Fitting a nanobody to an acyl carrier protein

An acidic protein poses a chemical problem for any binder. Its carboxylates are comfortable in water, so covering them costs energy unless new polar partners are supplied, while its nonpolar side chains reward only a close fit. The target here is such a protein, an acyl carrier protein from Chengkuizengella (possibly one domain of it), and the binder is a 120-residue nanobody. Every structure and verdict on binding below is computed, and none has been tested by experiment.

Target sequence: MEQFQMIVLELLSEEGCGVLPKEEIILSNRFIDLGFDSLKFAEFLIHLENRTGKEIPDEVLNLSLEESVEQFQKIIFSKYKG

Starting nanobody: EVQLVESGGGLVQPGGSLRLSCTTSTSFFKFMAFGWYRQAPGKQRELVASISRRGRTNYADSMKGRFTISRDNARNTVFLEMNNLTTEDTAVYYCNAKLKILIDSDPDYWGQGTQVTVSS

Structure prediction before any mutation:
């Protein structure tokens, strides 16, 4: 759980697919606020699958860039726990 | 950047068969839906077949039974098998990709096309 969250923050940051330092990213940030577009989001999902070994749930593919990191994580956690 | 490269076109006699391929270098091929379109001289571009991210296919009525669309996610390739070709199938065939990753975004990508000519 904590390692998953660390991987997500790293991939959303300038060390991954984003533009902000990891320390500036908070869960209420929206993907659009983090500088993401559809291509960067697709790249983020591929890297996340590679780093975790887990397939991304289809529900994530119906998100909007106006949704937050927190909303994204809730979807992922509900599917991994279910 | 998404680049689509079509291949497999050419000259074939009526009644013949061709297999078109559309390959992309992108790592997010699995998140895309694909379509084959064609445009004959003097005509509008028309849908031939489409395939969803999960492999659900759809065909234009005039193509059913003769054409088959398929995808190979491991090779990042979409195929169009064309059988029983007639001169009316002569056209430039285009691969189209739609990135189906966000509910409010469907960016389109197009290949440069491959010529199919059915002639005796």
């Amino acid at each position: 759980m904590e390692q998953f969250q660390m991987i997500v923050l790293e991939l959303l940051s300038e060390e991954g697919c984003g533009v902000l330092p990891k320390e500036e990213i908070i869960l209420s940030n929206r993907f659009i606020d983090l500088g993401f577009d559809s291509l960067k989001f697709a790249e983020f999902l591929i890297h996340l699958e590679n780093r975790t070994g887990k397939e991304i749930p289809d529900e994530v593919l119906n998100l909007s860039l106006e949704e937050s990191v927190e909303q994204f994580q809730k979807i992922i956690f509900s599917k991994y726990k279910g | 950047e998404v680049q689509l490269v079509e291949s497999g076109g050419g000259l074939v006699q009526p009644g013949g068969s061709l297999r078109l391929s559309c390959t992309t270098s992108t790592s997010f091929f699995k998140f895309m839906a694909f379509g084959w379109y064609r445009q004959a001289p003097g005509k509008q571009r028309e849908l031939v077949a489409s395939i969803s991210r999960r492999g659900r296919t759809n065909y234009a009525d005039s193509m059913k039974g003769r054409f088959t669309i398929s995808r190979d996610n491991a090779r990042n390739t979409v195929f169009l098998e064309m059988n029983n070709l007639t001169t009316e199938d002569t056209a430039v065939y285009y691969c189209n990709a739609k990135l189906k990753i966000l509910i409010d975004s469907d960016p389109d990508y197009w290949g440069q096309g491959t010529q199919v000519t059915v002639s005796s």

Residues are numbered sequentially along each chain, without an antibody numbering scheme. All mutations are in the nanobody, and each design is made from and compared with the best one so far, called the template. The first template is the starting nanobody, which has no reliable modelled position on the target.

We begin in CDR3, the third binding loop, with phenylalanine in place of Ile101 and isoleucine in place of Pro107. For this design, we'd expect weaker binding than the template's. Neither molecule docks convincingly, so there are no contacts to explain the difference. Both mutations are dropped.

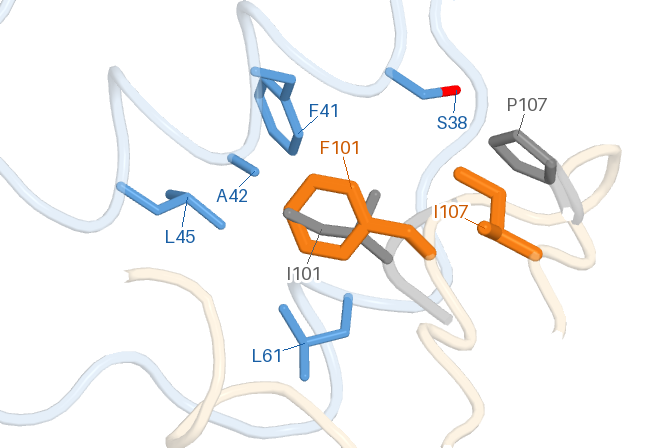
Phenylalanine at 101 and isoleucine at 107 near target Ser38, Phe41, Ala42, Leu45 and Leu61, with old side chains gray, new ones orange and target residues blue. Only one of the repeated predictions is pictured each time, with dashes for its possible hydrogen bonds; the description keeps to bonds found in a majority of the models.

Proline in place of Ile103 probably lowers affinity, according to the model. Again there is no trustworthy complex to inspect. Proline restricts the backbone and lacks an amide hydrogen, either of which might trouble this loop. Ile103 stays.

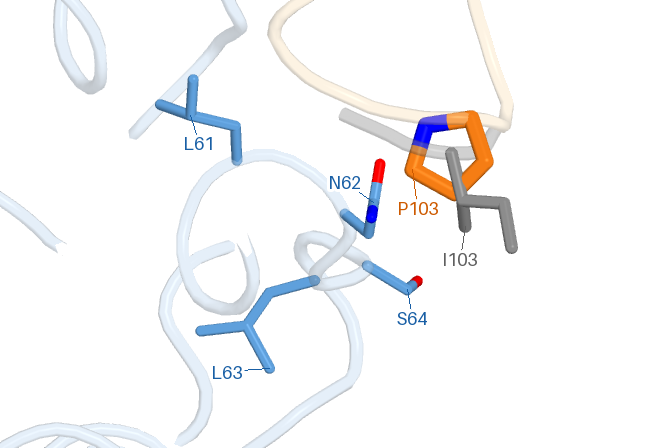
Proline in place of Ile103, with target Leu61, Asn62, Leu63 and Ser64.

Next comes valine in place of Ile101, a large predicted improvement on the template. The nanobody now takes up a definite position, with Val101 nestled against target Phe41, Ala42, Leu45 and Leu61. Valine keeps isoleucine's branched, nonpolar character with one carbon fewer, which suggests that this hydrophobic patch has limited room. This design becomes the template.

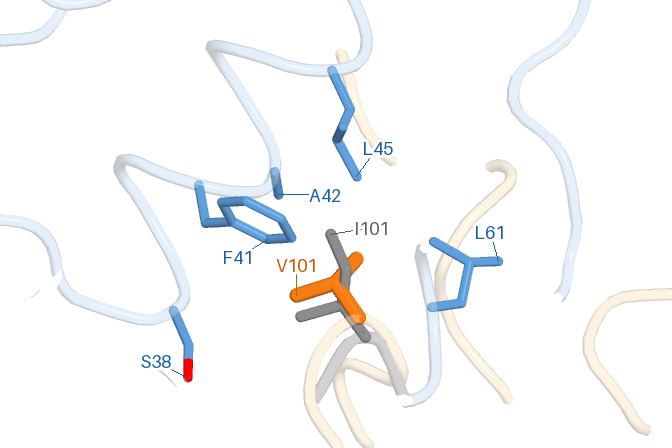
Valine in place of Ile101, with target Ser38, Phe41, Ala42, Leu45 and Leu61.

Arginine in place of Leu99, together with glutamine in place of Ser105, looks in the model like a large loss for binding. In the template, Leu99 rests on target Ser38, Leu39 and Ala42, and Ser105 hydrogen-bonds to target Ser38. The new design has no dependable pose. A charge on a mostly nonpolar surface could be responsible, as could a longer side chain where a short one made the bond. Neither mutation is kept.

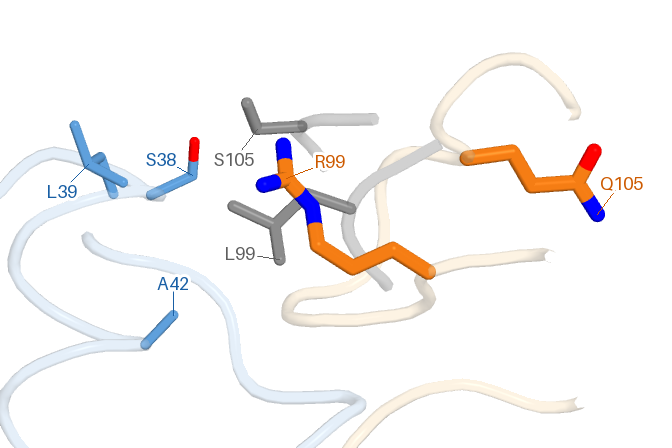
Arginine at 99 and glutamine at 105, with target Ser38, Leu39 and Ala42.

With arginine in place of Pro107, we'd expect binding to be weaker than the template's. Proline simply lies against target Ser38, whereas arginine hydrogen-bonds to it, forms a salt bridge with target Asp37 and touches target Leu39. Nanobody Leu102 also gains a backbone hydrogen bond with target Leu61 and a contact with Leu63. However, nanobody Val101 loses its hold on target Leu45 and Leu61. The new polar bonds may not repay that lost packing, and Pro107 remains.

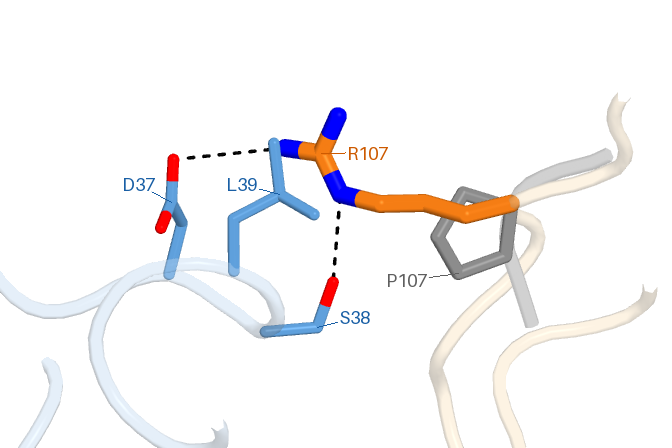
Arginine in place of Pro107, with target Asp37, Ser38 and Leu39.

Per the model, phenylalanine in place of Leu102 with tyrosine in place of Pro107 probably lowers affinity sharply. The template's Leu102 sits against target Ser38, Phe41, Ser64 and Leu65, with Pro107 also on Ser38. Once both are enlarged, no credible complex emerges, and this design alone cannot say which is at fault. The template is unchanged.

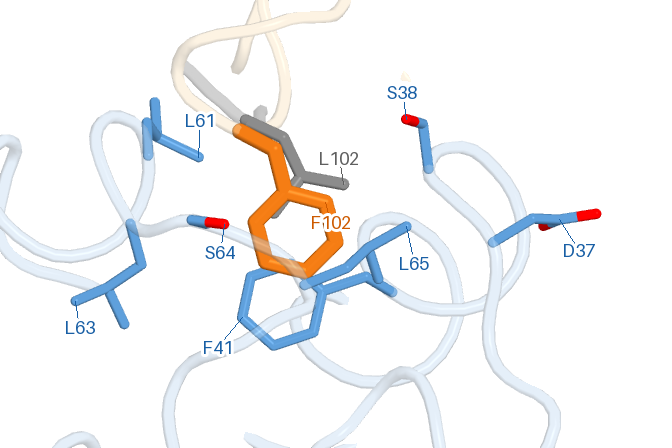
Phenylalanine in place of Leu102, with target Asp37, Ser38, Phe41, Leu61, Leu63, Ser64 and Leu65.

Phenylalanine in place of Leu102, now on its own, is a predicted improvement. The ring keeps all of leucine's partners and also reaches target Phe31 and Leu63, apparently filling a hydrophobic hollow more completely. Nanobody Asp104 gains a hydrogen bond to the backbone of target Leu65, while nanobody Lys30 loses touch with target Ile46. The previous loss therefore seems to come from Tyr107, alone or in combination. Phe102 joins the template.

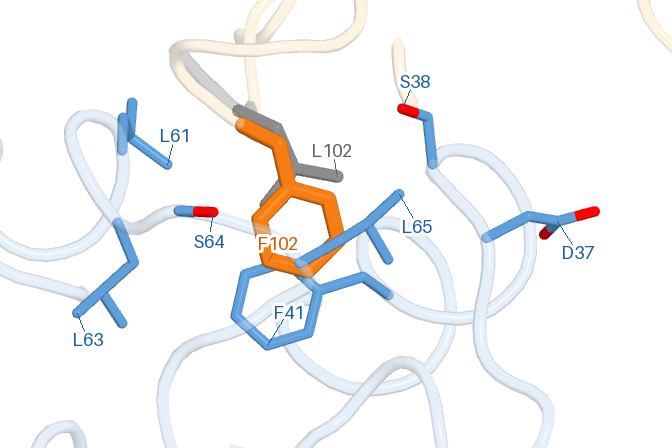
Phenylalanine as the only mutation, at 102, with target Asp37, Ser38, Phe41, Leu61, Leu63, Ser64 and Leu65.

Aspartate in place of Phe102 reads as a large loss for predicted binding. The ring's packing against target Phe31, Phe41, Leu63 and Leu65 gives way to an uncertain pose. A small carboxylate would fill little of that space and be costly to strip of water. Phe102 is retained.

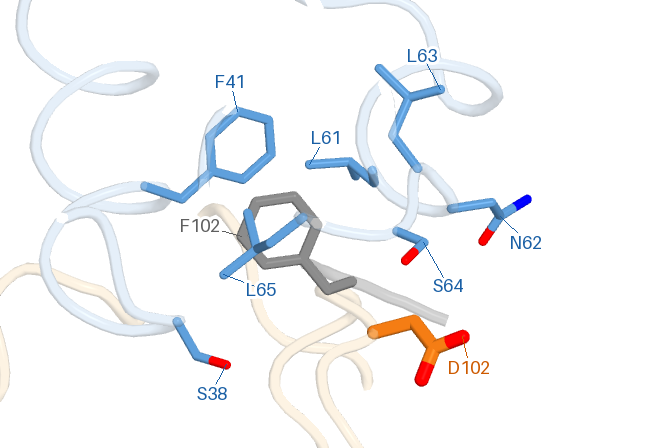
Aspartate in place of Phe102, with target Ser38, Phe41 and Leu61 through Leu65.

Over in CDR1, with asparagine in place of Ser27, we'd expect binding on par with the template's. Serine only grazes target Ile46; asparagine leans on it more fully, and nanobody Phe28 picks up a contact with it too. A little extra touching at the rim seems to count for little, so Ser27 stays.

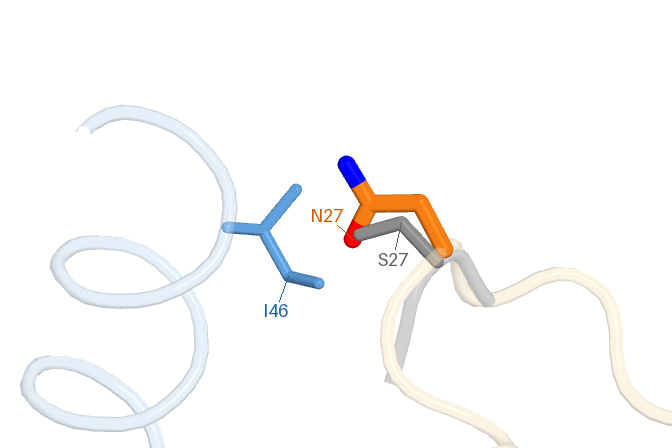
Asparagine in place of Ser27, with target Ile46.

Tryptophan in place of Phe102 with tyrosine in place of Ser105 probably lowers affinity, by the model's account. Tryptophan still meets target Ser38, Phe41, Ser64 and Leu65 but misses Phe31 and Leu63. Tyrosine gives up the hydrogen bond to target Ser38 and lies on Leu65, as nanobody Asp104 now does too. Either a poorly seated ring or the missing bond could explain the decline, and both mutations are set aside.

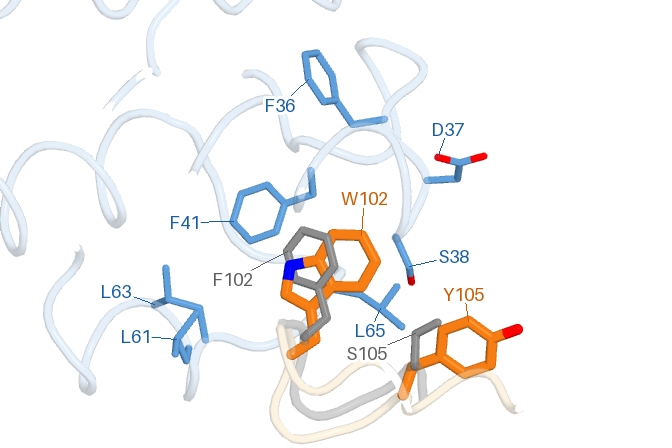
Tryptophan at 102 and tyrosine at 105, with target Phe36, Asp37, Ser38, Phe41, Leu61, Leu63 and Leu65.

Leucine in place of Tyr109 is a large predicted step back from the template. Tyrosine merely brushes target Leu39, and leucine makes no lasting contact, too small a difference to explain the result. Perhaps Tyr109 supports the shape of CDR3. It is left as it was.

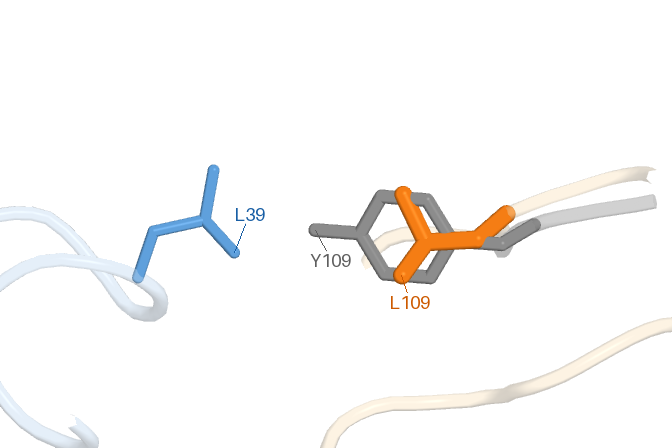
Leucine in place of Tyr109, with target Leu39.

Valine in place of Phe28 and asparagine in place of the nanobody's Phe31 amount to a heavy loss for modelled binding. In the template these CDR1 rings cover one face of a target helix, the first on Leu39, Ala42 and Glu43, the second on Leu45, Ile46 and nearby Leu61. Without them, the nanobody cannot be placed with confidence. Lost nonpolar coverage is the likely cause, though each ring's share is unknown. Both phenylalanines stay.

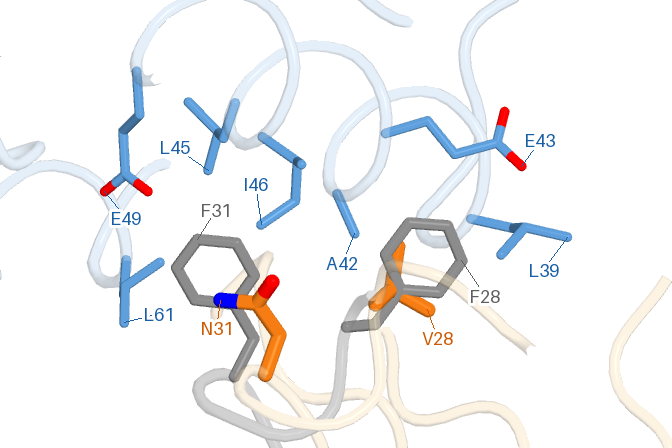
Valine at 28 and asparagine at 31, with target Leu39, Ala42, Glu43, Leu45, Ile46, Glu49 and Leu61.

For the design with proline in place of Phe102, we'd expect much weaker binding than the template's. No settled pose remains. Proline is nonpolar, but it probably cannot reach into the hollow lined by target Phe31 and Phe41, and it may bend the loop as well. The template keeps its phenylalanine.

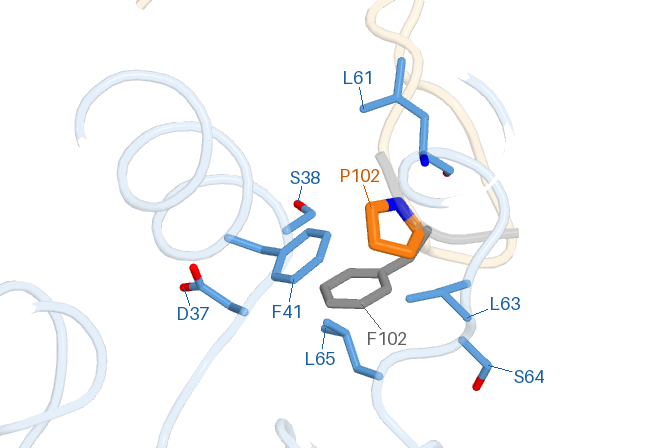
Proline in place of Phe102, with target Asp37, Ser38, Phe41, Leu61, Leu63, Ser64 and Leu65.

The model indicates that proline in place of Asp104 probably cuts affinity steeply. Aspartate lies against target Ser64 and hydrogen-bonds both to it and to the backbone of target Leu65. Proline's side chain can make neither bond and constrains the loop, which may be why the docking becomes unreliable. Asp104 is kept.

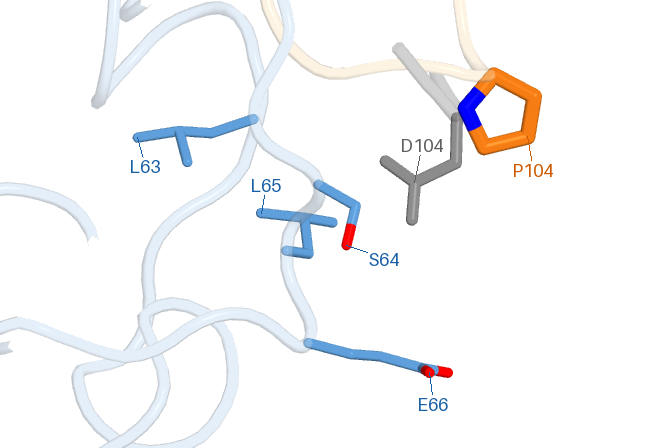
Proline in place of Asp104, with target Leu63, Ser64, Leu65 and Glu66.

Valine in place of Arg54, combined with proline in place of Val101, is a large predicted regression. In the template, Arg54 of CDR2 forms a salt bridge with target Asp58, and Val101 fits among target Ser38, Phe41, Ala42, Leu45 and Leu61. The double mutant has no convincing pose. It removes a charge pair and alters the heart of CDR3 at once, so the blame cannot be divided. Both mutations are discarded.

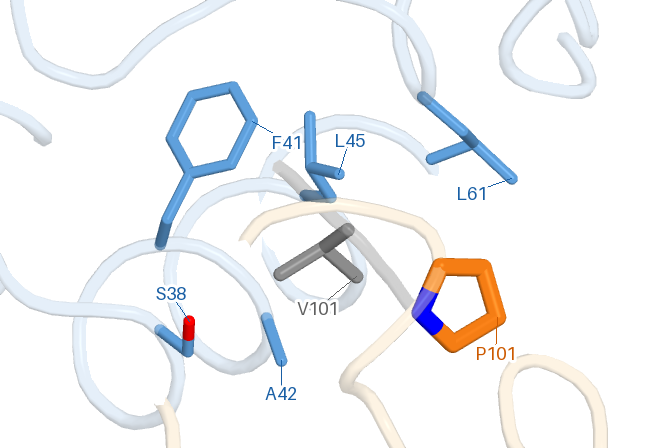
Proline in place of Val101, laid onto the template's pose, with target Ser38, Phe41, Ala42, Leu45 and Leu61.

Arginine in place of Ile103 with aspartate in place of Ser105 comes out as a predicted gain for binding. Arginine preserves isoleucine's packing along target Asn62, Leu63 and Ser64 and the backbone-to-backbone hydrogen bond with Leu63. It adds a hydrogen bond to the backbone of target Asn62 and a salt bridge with target Glu67. Where serine made one hydrogen bond to target Ser38, Asp105 makes a small network involving both residues' backbones, and also touches target Leu65. Ser38 begins a helix, where exposed amide groups often welcome a carboxylate. Either mutation or both may supply the gain, and the pair enters the template.

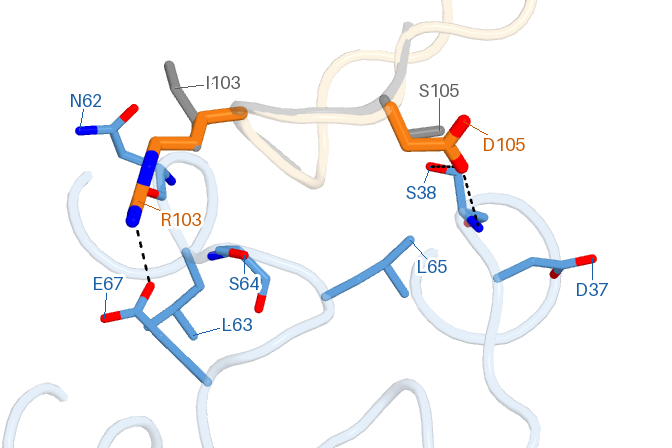
Arginine at 103 and aspartate at 105, with target Asp37, Ser38, Asn62, Leu63, Ser64, Leu65 and Glu67.

With arginine in place of Pro107 on this newer template, we'd expect about the same binding. Arginine trades proline's contact with target Ser38 for a salt bridge to Asp37 and packing on Leu39. Nanobody Lys30 and Asp104 gain contacts with target Ile46 and Leu65 respectively, but nanobody Val101 slips away from target Ala42 and Leu45. As before, the salt bridge comes with looser central packing, and here the two seem to cancel. Pro107 stays.

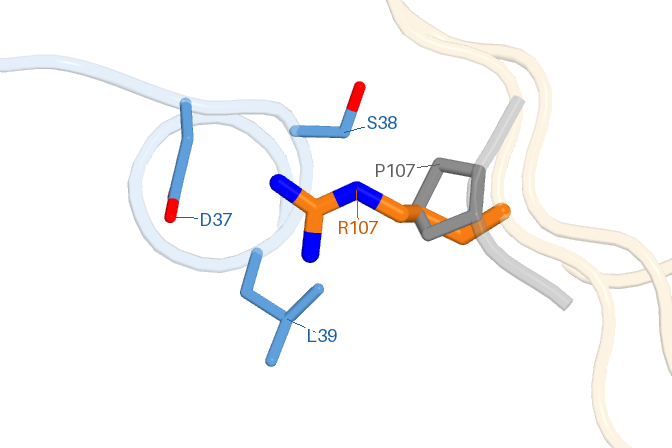
Arginine in place of Pro107 on the newer template, with target Asp37, Ser38 and Leu39.

Per the model, histidine in place of Arg54 probably leaves affinity about where it is. The salt bridge with target Asp58 becomes a hydrogen bond to the same residue, suggesting that a polar partner suffices here. The template keeps Arg54.

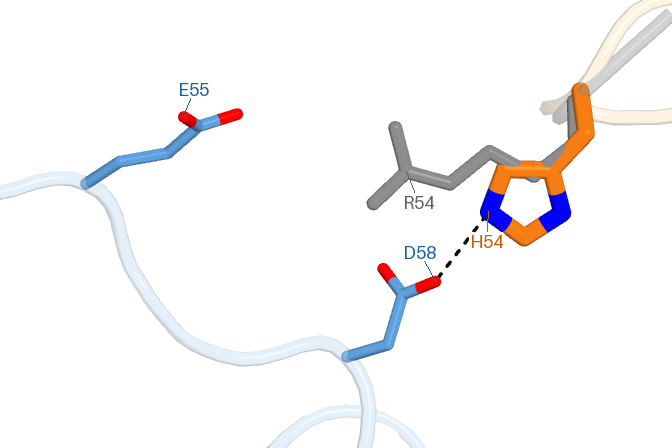
Histidine in place of Arg54, with target Glu55 and Asp58.

The best design overall carries Val101, Phe102, Arg103 and Asp105. It has a confidently modelled interface and is predicted to bind far better than the starting nanobody.

Final nanobody: EVQLVESGGGLVQPGGSLRLSCTTSTSFFKFMAFGWYRQAPGKQRELVASISRRGRTNYADSMKGRFTISRDNARNTVFLEMNNLTTEDTAVYYCNAKLKVFRDDDPDYWGQGTQVTVSS

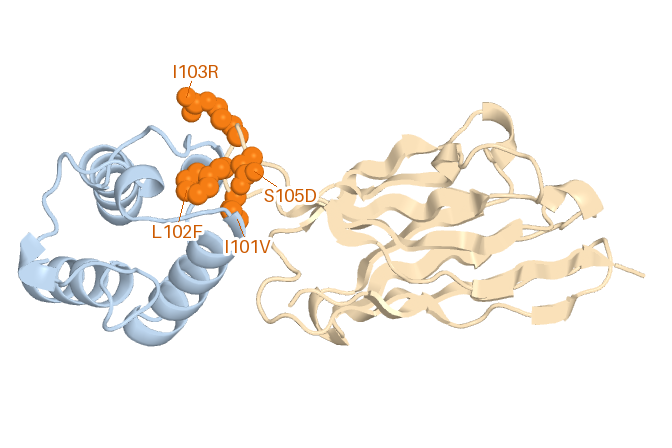
The whole final complex, with the target pale blue, the nanobody pale orange and the side chains that differ from the start as orange spheres.

For this target, the predictions favor a closely fitted hydrophobic center. Nanobody position 101 does best with a small branched side chain, valine, against target Phe41, Ala42, Leu45 and Leu61. Position 102 does best with phenylalanine, reaching target Phe31, Phe41, Leu63 and Leu65. Nanobody Leu99, Phe28 and Phe31 extend the nonpolar cover along the helix from target Leu39 to Ile46, although they are only ever changed alongside another residue.

Around that center, the predictions favor polar groups with specific partners: nanobody Arg103 for target Glu67 and the neighboring loop backbone, Asp104 for target Ser64 and Leu65, and Asp105 for target Ser38. In the final model, nanobody Arg53 and Arg54 also pair with target Asp58, with histidine an acceptable substitute at 54, and nanobody Lys30 pairs with target Glu49.

The predictions argue against aspartate at 102, proline anywhere from 101 to 104, and leucine in place of Tyr109, slight as that tyrosine's contact is. They also give no reward for replacing Pro107: even on so acidic a target, an added salt bridge brings no predicted benefit when the hydrophobic center loosens with it.